The target is a phage tail assembly protein from Rhizobium, or possibly one domain of it. The binder is a 63-residue minibinder that meets it with two helices.

Target sequence: MTRFDLDFPDLEPEHSGTAADDRDLPDRPFEPALTIAVDPKAGARSHTLLVPLKVNGKWLRQITLRLPSQGQIDDYVNNENASRRLLLAELAGVDPLIIKALRWPDSEAVHQIFHDIVPQFISEG

Starting design: SELLRLFRRLFRRQYRKFVKNFLREARERLGLKSKREFKREFRRRFRPWLESFLRYFYYSHIQ

Structure prediction before any mutation:
């Protein structure tokens, strides 16, 4: 399994049946799966744009970055194609081209928020 | 120096990502004009980056 699950049982023990069954695996039909919800606004940081952008006919006046989850940090570390720009856009919930279109003072402010909410090894490298 | 060598081998992708990002910033934003300035800025940035990554690695993988 991955390096993150030290006592994780290897869920691929003898998986000949898995290949034959495709994805229709039985599980605990009456037991609820683990449900995790977060308040998307808790801890979020926002910047009001000095120069609003018009995106697909609608004005964008504020960029809000959400705090990254552990899983998002792991994905950045483990994905060769991950980049700070893509992670920033993901945390902001906007297309990366929107970040590229920001005027510099707005871009600087957004990147400062990013720096403040991600681990230093991401913001500095 | 031996520990740095080992780190580079074990975490080659992360080290390369740091170097790539540093060189981009040095070229585009920092205006560093000499080899001495590049080396100084690289050293200044590298240790905090390394410490941050090792903390992440420790908390993510040590049980």
């Amino acid at each position: 399994m991955t390096r993150f699950d030290l006592d994780f049982p290897d869920l691929e023990p003898e998986h000949s049946g898995t290949a034959a069954d495709d994805r229709d695996l039985p599980d605990r039909p009456f037991e609820p799966a683990l449900t995790i919800a977060v308040d998307p606004k808790a801890g979020a940081r926002s910047h009001t744009l000095l120069v609003p952008l018009k995106v697909n006919g609608k004005w964008l006046r504020q960029i809000t970055l959400r705090l990254p989850s552990q899983g998002q940090i792991d994905d950045y570390v483990n994905n060769e194609n991950a980049s700070r720009r893509l992670l920033l856009a993901e945390l902001a919930g906007v297309d990366p081209l929107i970040i590229k279109a920001l005027r510099w003072p707005d871009s600087e402010a957004v990147h400062q928020i990013f720096h403040d909410i991600v681990p230093q090894f991401i913001s500095e490298g | 120096s031996e520990l740095l060598r080992l780190f580079r081998r074990l975490f080659r992708r992360q080290y390369r990502k740091f170097v790539k990002n540093f060189l981009r910033e040095a070229r585009e934003r920092l205006g560093l004009k000499s080899k001495r300035e590049f080396k100084r800025e690289f050293r200044r940035r590298f240790r905090p980056w390394l410490e941050s990554f090792l903390r992440y690695f420790y908390y993510s993988h040590i049980q």

The site on the target takes in a helical stretch from Q70 to N78, the loop from N79 to A82, nearby R84, and the end of the chain from P119 to G125. Nothing here was tested in a laboratory: the structures and all changes in binding are computed. Each trial alters the template, meaning the best design so far, and is judged against it. Edited positions are always the binder's.

What happens with S to I at position 52? This serine, in the second helix, lies against the target's Q120 and F121 and hydrogen bonds to their backbone. The edit comes out behind in the prediction, and the binder can no longer be placed reliably. Isoleucine is bulkier and has no hydroxyl, so it probably suits this close approach to the backbone poorly.

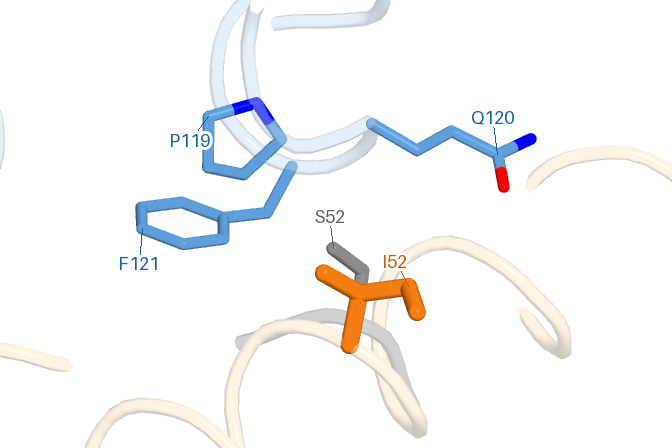
S to I at position 52 beside the target's P119, Q120 and F121, with the old side chain gray, the new one orange and target residues blue. In every panel, a dashed line is a polar contact in that particular model; the discussion ignores those that don't recur across predictions.

What about R to K at position 13, where the first helix rests an arginine on the target's E80? The modelled interaction is about as strong as before. The binder moves, the lysine meets the target's E14 instead, and the binder's Y15 and L23 reach the target's P9 and F8. These new contacts may make up for the one lost. The template keeps its arginine.

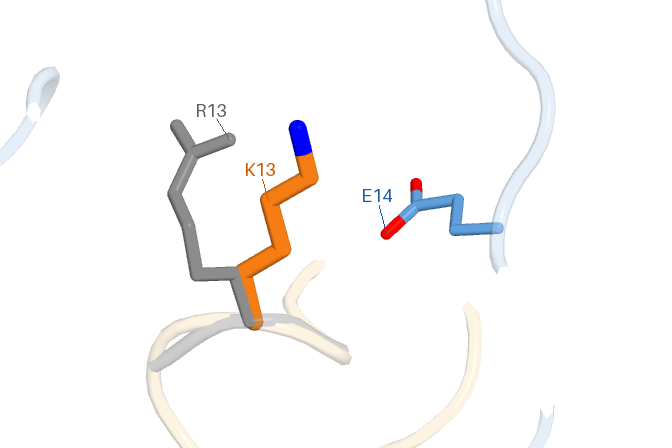
R to K at position 13 near the target's E14, with the old binder laid onto the new pose.

How does F to Y at position 18 fare? This first-helix phenylalanine only grazes the target's E124 and G125. The prediction is essentially level. Tyrosine settles against G125, while a change in the binder's placement takes its N21 away from the target's R84, which may amount to an even trade.

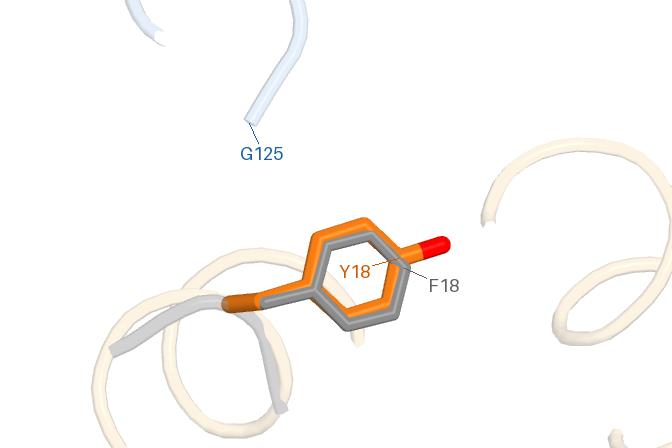
F to Y at position 18 beside the target's G125, with the old binder overlaid.

Does E to N at position 25 matter? The glutamate, further along the first helix, has no lasting contact with the target. Removing its charge leaves the modelled interaction much the same. The binder sits differently, but asparagine finds no partner either.

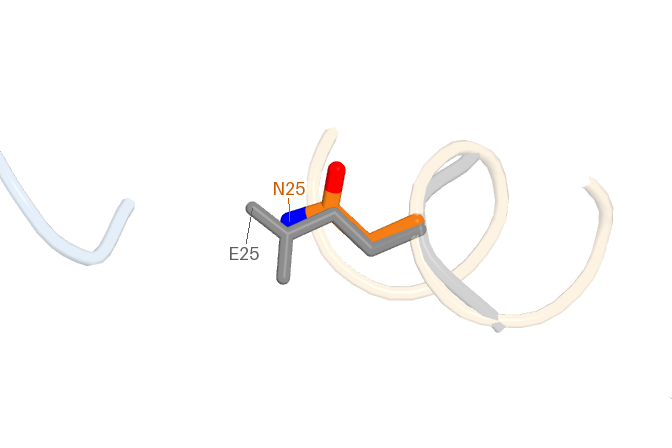
E to N at position 25, with no target residue near enough to draw.

And E to Y at position 25, putting a ring in place of that same unpartnered glutamate? The design comes out neither ahead nor behind in the prediction. Although the binder moves again, tyrosine also stays clear of the target, suggesting that this position lies outside the interface.

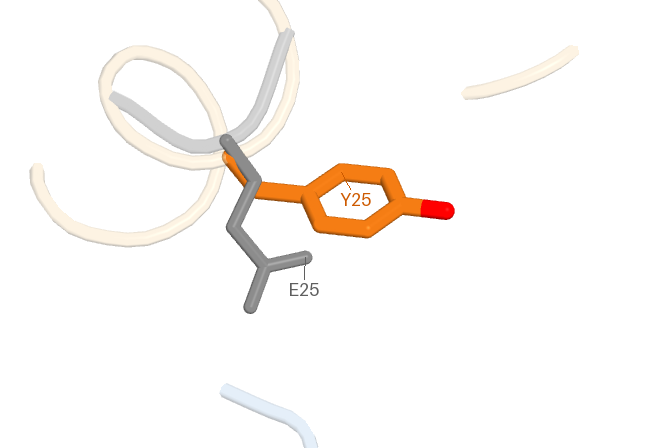
E to Y at position 25, with no target residue in close range.

What follows from I to Q at position 62? This isoleucine, at the end of the second helix, makes no regular contact with the target. Predicted binding holds steady. Glutamine makes none either, and the binder's Y56 coming to rest against the target's D74 brings no evident benefit.

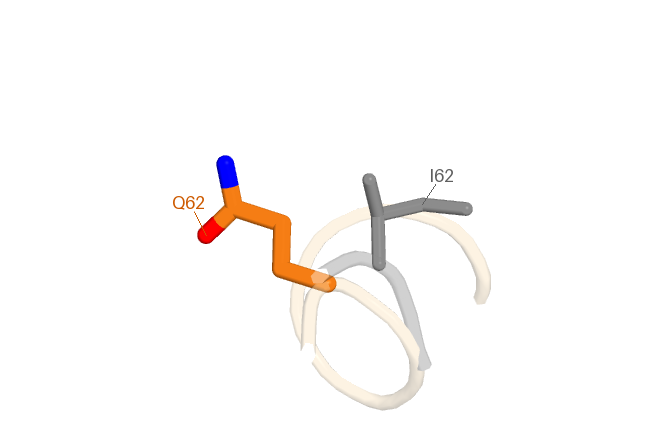
I to Q at position 62, with no target residue close enough to show.

What does S to R at position 60 do, replacing a second-helix serine that hydrogen bonds to the target's Q70? The modelled interaction is about unchanged. As the binder resettles, arginine lies along Q70 and D74 and forms a salt bridge with D74. An exposed charge pair competes with water, so it may be worth no more than the bond it replaces. The starting design remains the template.

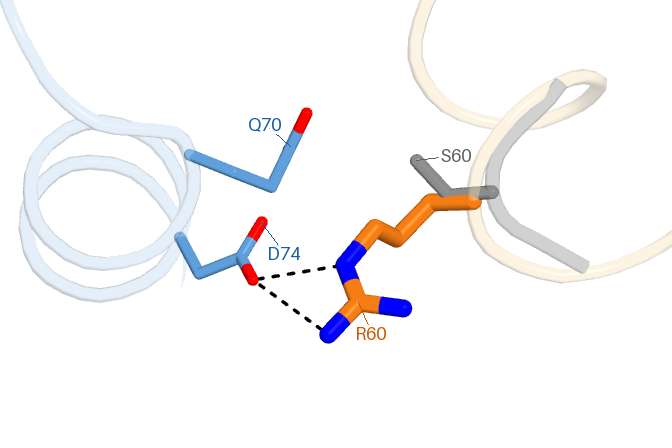
S to R at position 60 with the target's Q70 and D74.

Where does Y to N at position 56 lead? This second-helix tyrosine covers the target's I73, V77 and F121 and hydrogen bonds to D74. The modelled interaction gets much weaker, and no dependable arrangement of the complex emerges. Asparagine can hydrogen bond, but it is probably too short and polar to cover that hydrophobic patch.

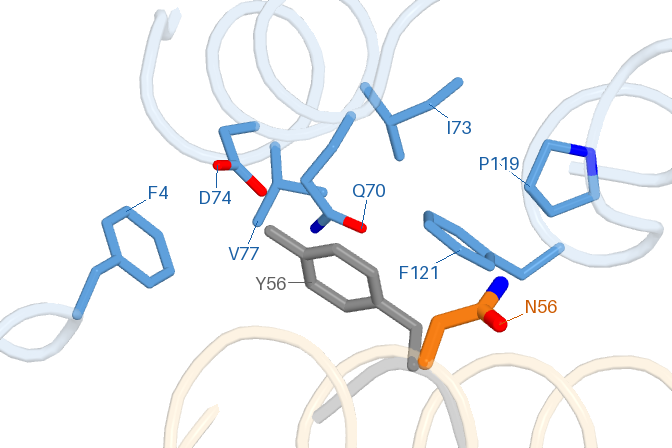
Y to N at position 56, laid onto the earlier pose, among target residues including I73, D74, V77 and F121.

What comes of N to R at position 21? The first-helix asparagine touches the target's R84 and G125 and hydrogen bonds to the G125 backbone. The prediction shows little difference. Arginine lies against R84 despite their like charges, and in the altered placement the binder's Y56 gains contact with the target's D74 while its K17 stops resting on Y76. Gains and losses may cancel.

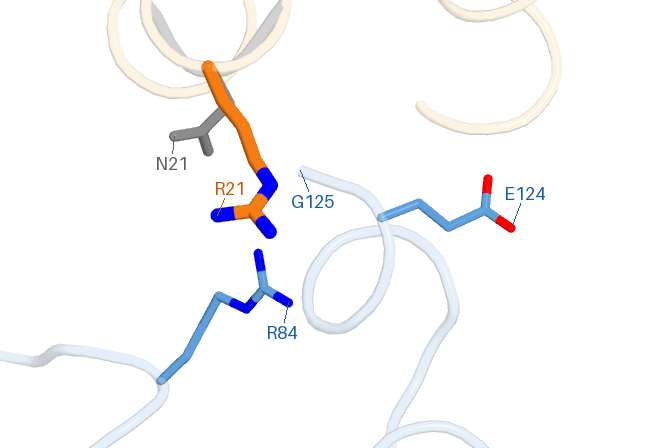
N to R at position 21 near the target's R84, E124 and G125.

How does the design respond to K to R at position 17? The lysine, in the first helix, lies against the target's Y76 and hydrogen bonds to its backbone. The modelled interaction gets stronger, and this design becomes the template. With the binder repositioned, arginine keeps both contacts and also bonds to the backbone of N79. Its guanidinium group can donate hydrogen bonds across a wider span than lysine's amine, which likely suits the carbonyls where the target's helix ends.

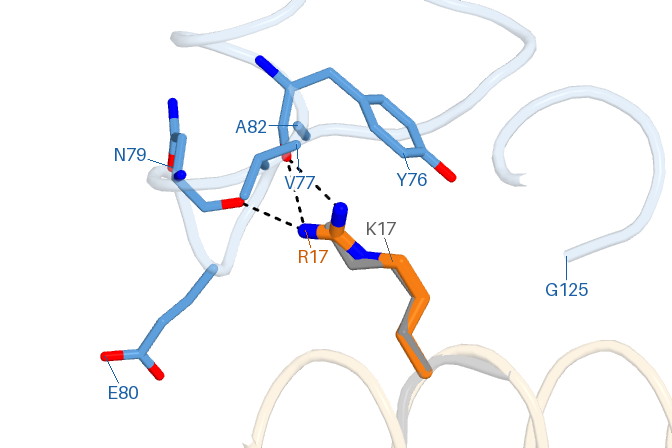
K to R at position 17 among target residues including Y76, V77, N79 and E80.

What does R to K at position 13 do on this template, where the arginine still rests on the target's E80? This time it comes out behind in the prediction. Lysine stays on E80, and the binder moves so that its F53 meets the target's V77. These contacts do not explain the drop, but the earlier tie came with a different placement, so an edit's effect appears to depend on its surroundings.

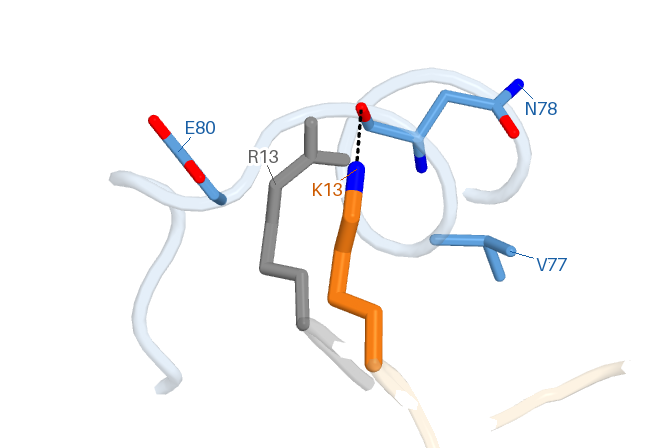
R to K at position 13 beside the target's V77, N78 and E80.

What about Y to H at position 15, a first-helix tyrosine with no persistent hold on the target? The design falls far behind in the prediction, and its position on the target becomes uncertain. No lost contact accounts for this. The tyrosine might support the binder's own fold, but that is a guess.

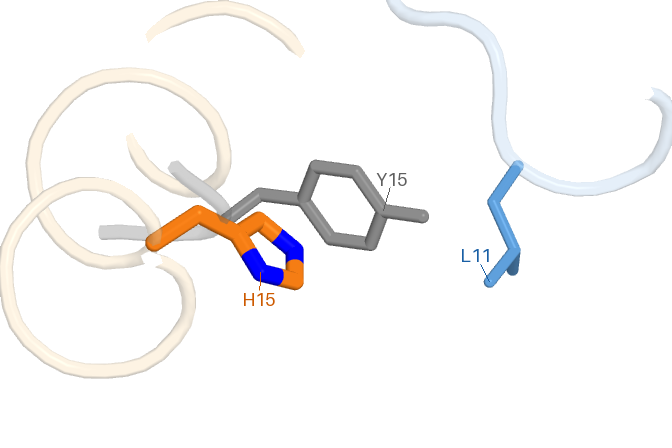
Y to H at position 15, laid onto the earlier pose, near the target's L11.

What is the effect of Y to I at position 56? The tyrosine now lies against the target's I73, D74, V77 and F121 and hydrogen bonds to D74. The modelled interaction gets far weaker. Isoleucine touches I73, P119 and F121 but loses V77 and D74. The binder shifts, gaining hydrogen bonds from R17 and S60, yet its Q14 leaves the target's V77 and its R45 loses a salt bridge to E124. Taken with asparagine, this suggests that neither polarity nor hydrophobicity alone replaces tyrosine's broad ring and hydroxyl.

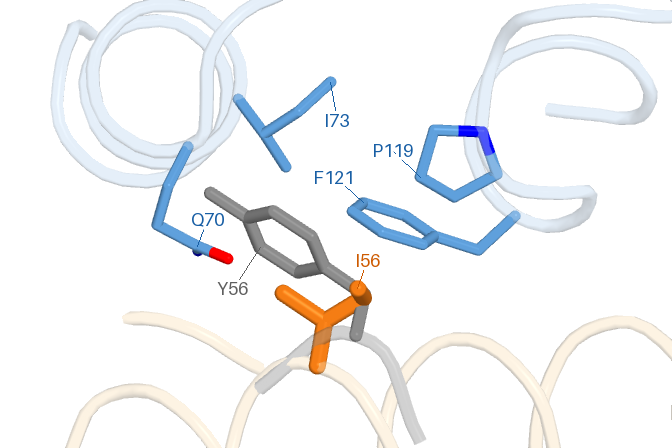
Y to I at position 56 with the target's Q70, I73, P119 and F121.

Does R to Y at position 12 make a difference? This first-helix arginine has no consistent partner on the target. The edit comes out ahead in the prediction and is carried into the template. Tyrosine has no such partner either, but the binder's L10 now touches the target's N78, and its R17 bonds to the backbone of A82. Any benefit seems indirect, and the contacts do not show how it arises.

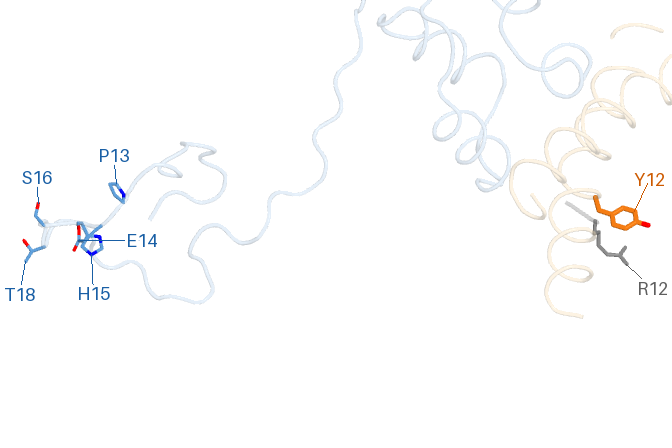
R to Y at position 12 near the target's P13 to S16 and T18.

What happens with Q to M at position 14? From the first helix, glutamine touches the target's V77 and F121 and hydrogen bonds to the V77 backbone. The modelled interaction gets stronger, and the template takes up the edit. Methionine gives up that bond but lies against Y76 as well as V77 and F121. The binder's N21 trades contact with the target's R84 for E124, and the contacts just gained by L10 and R17 disappear. A flexible nonpolar chain probably fits this hydrophobic surface better than an amide does.

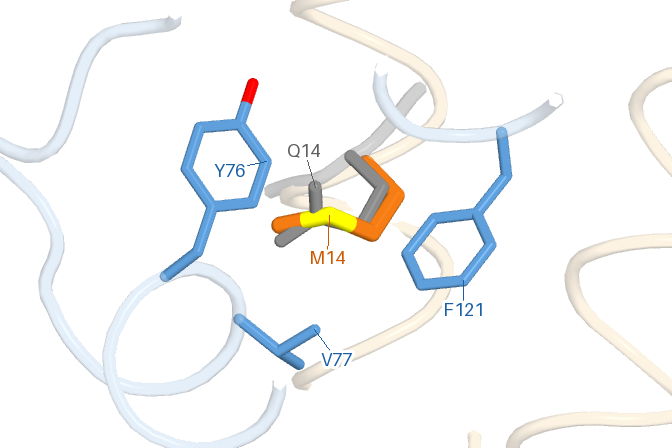
Q to M at position 14 against the target's Y76, V77 and F121.

How does S to Y at position 52 turn out, with the serine still touching the target's Q120 and F121 and bonded to their backbone? It comes out far behind in the prediction. Tyrosine touches both and hydrogen bonds to Q120, but the backbone bonds are gone. The binder is displaced, its R17 leaving the target's G125 and its N21 exchanging E124 for a bond to G125. Like isoleucine, tyrosine is probably too large here, even with a hydroxyl.

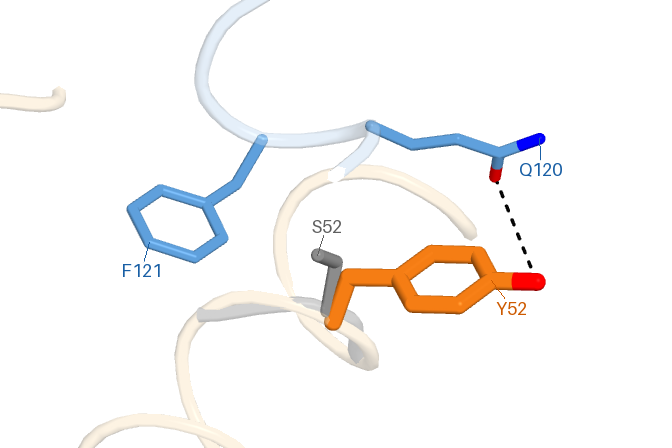
S to Y at position 52 beside the target's Q120 and F121.

What follows from R to H at position 13? The arginine by now forms a salt bridge with the target's E80 and hydrogen bonds to the backbone of V77 and N78. The modelled interaction gets weaker. Histidine still touches E80 and bonds to the N79 backbone, but the salt bridge and earlier bonds are lost, and the binder's R17 rearranges around the target's Y76. Being shorter and mostly uncharged, histidine likely cannot do both of arginine's jobs.

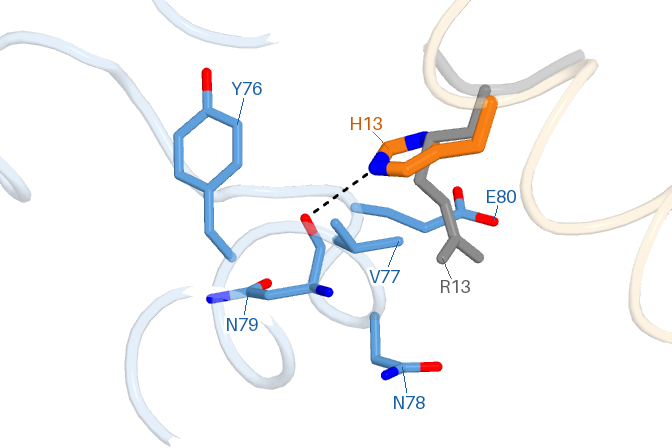
R to H at position 13 beside the target's Y76 to E80.

What does N do in place of R, in the edit R to N at position 17? The arginine hydrogen bonds to the backbone of the target's Y76, N79 and E80 and lies against Y76 and G125. The variant comes out behind in the prediction. The binder moves and asparagine keeps only G125, presumably because it is too short to reach the loop.

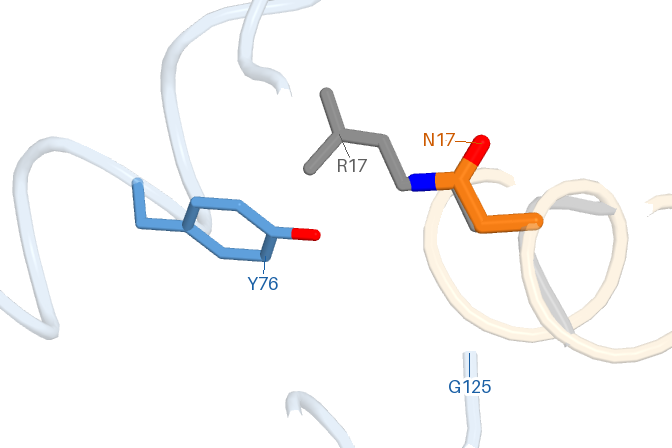
R to N at position 17 with the target's Y76 and G125.

And R to E at position 17, putting an acid where arginine bonds to that same backbone? The modelled interaction gets much weaker. Glutamate finds no stable partner. As the binder shifts, its R13 loses the bond to the target's N78, and its N21 moves from E124 to R84. A carboxylate cannot donate hydrogen bonds to carbonyls and may be repelled by the target's E80, which would explain why it does worse than asparagine.

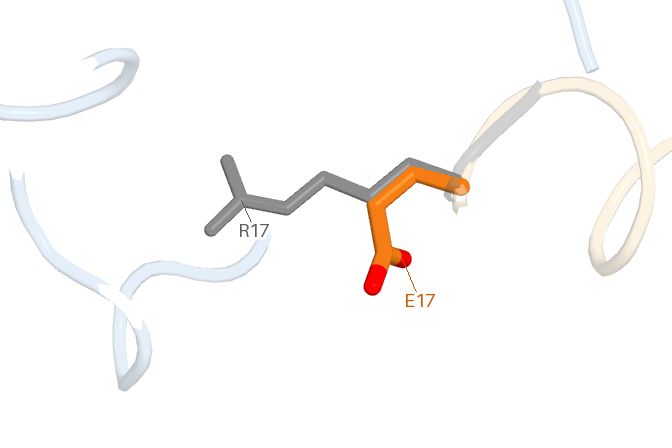
R to E at position 17, with no target residue near enough to draw.

The best design overall carries R to Y at position 12, Q to M at position 14 and K to R at position 17. It comes out far ahead of the start in the prediction, and its interface is modelled with confidence.

Final design: SELLRLFRRLFYRMYRRFVKNFLREARERLGLKSKREFKREFRRRFRPWLESFLRYFYYSHIQ

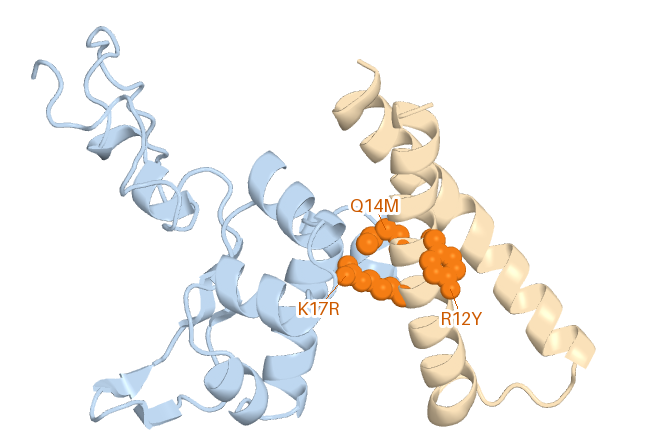
The final complex, with the target pale blue, the binder pale orange and side chains that differ from the start as orange spheres.

Against this target, the predictions favor covering the hydrophobic surface of I73, Y76, V77 and F121. The binder does this with a flexible methionine at 14 and a tyrosine at 56 whose hydroxyl also reaches the target's D74, alongside L10, W49 and F53, which were never varied. Position 52 is best left as a small serine that can bond to the backbone of the target's Q120 and F121. At the end of the target's helix and the loop after it, the predictions favor arginines at 13 and 17, long positive donors that bond to the backbone, with 13 also pairing with the target's E80. Tyrosines at 12 and 15 are favored too, for reasons the contacts leave open. Positions 18, 21, 25, 60 and 62 tolerate the edits tried without a predicted gain. The things to avoid are bulk at 52, a smaller side chain at 56, histidine at 15, lysine or histidine at 13, and a short or, above all, acidic residue at 17.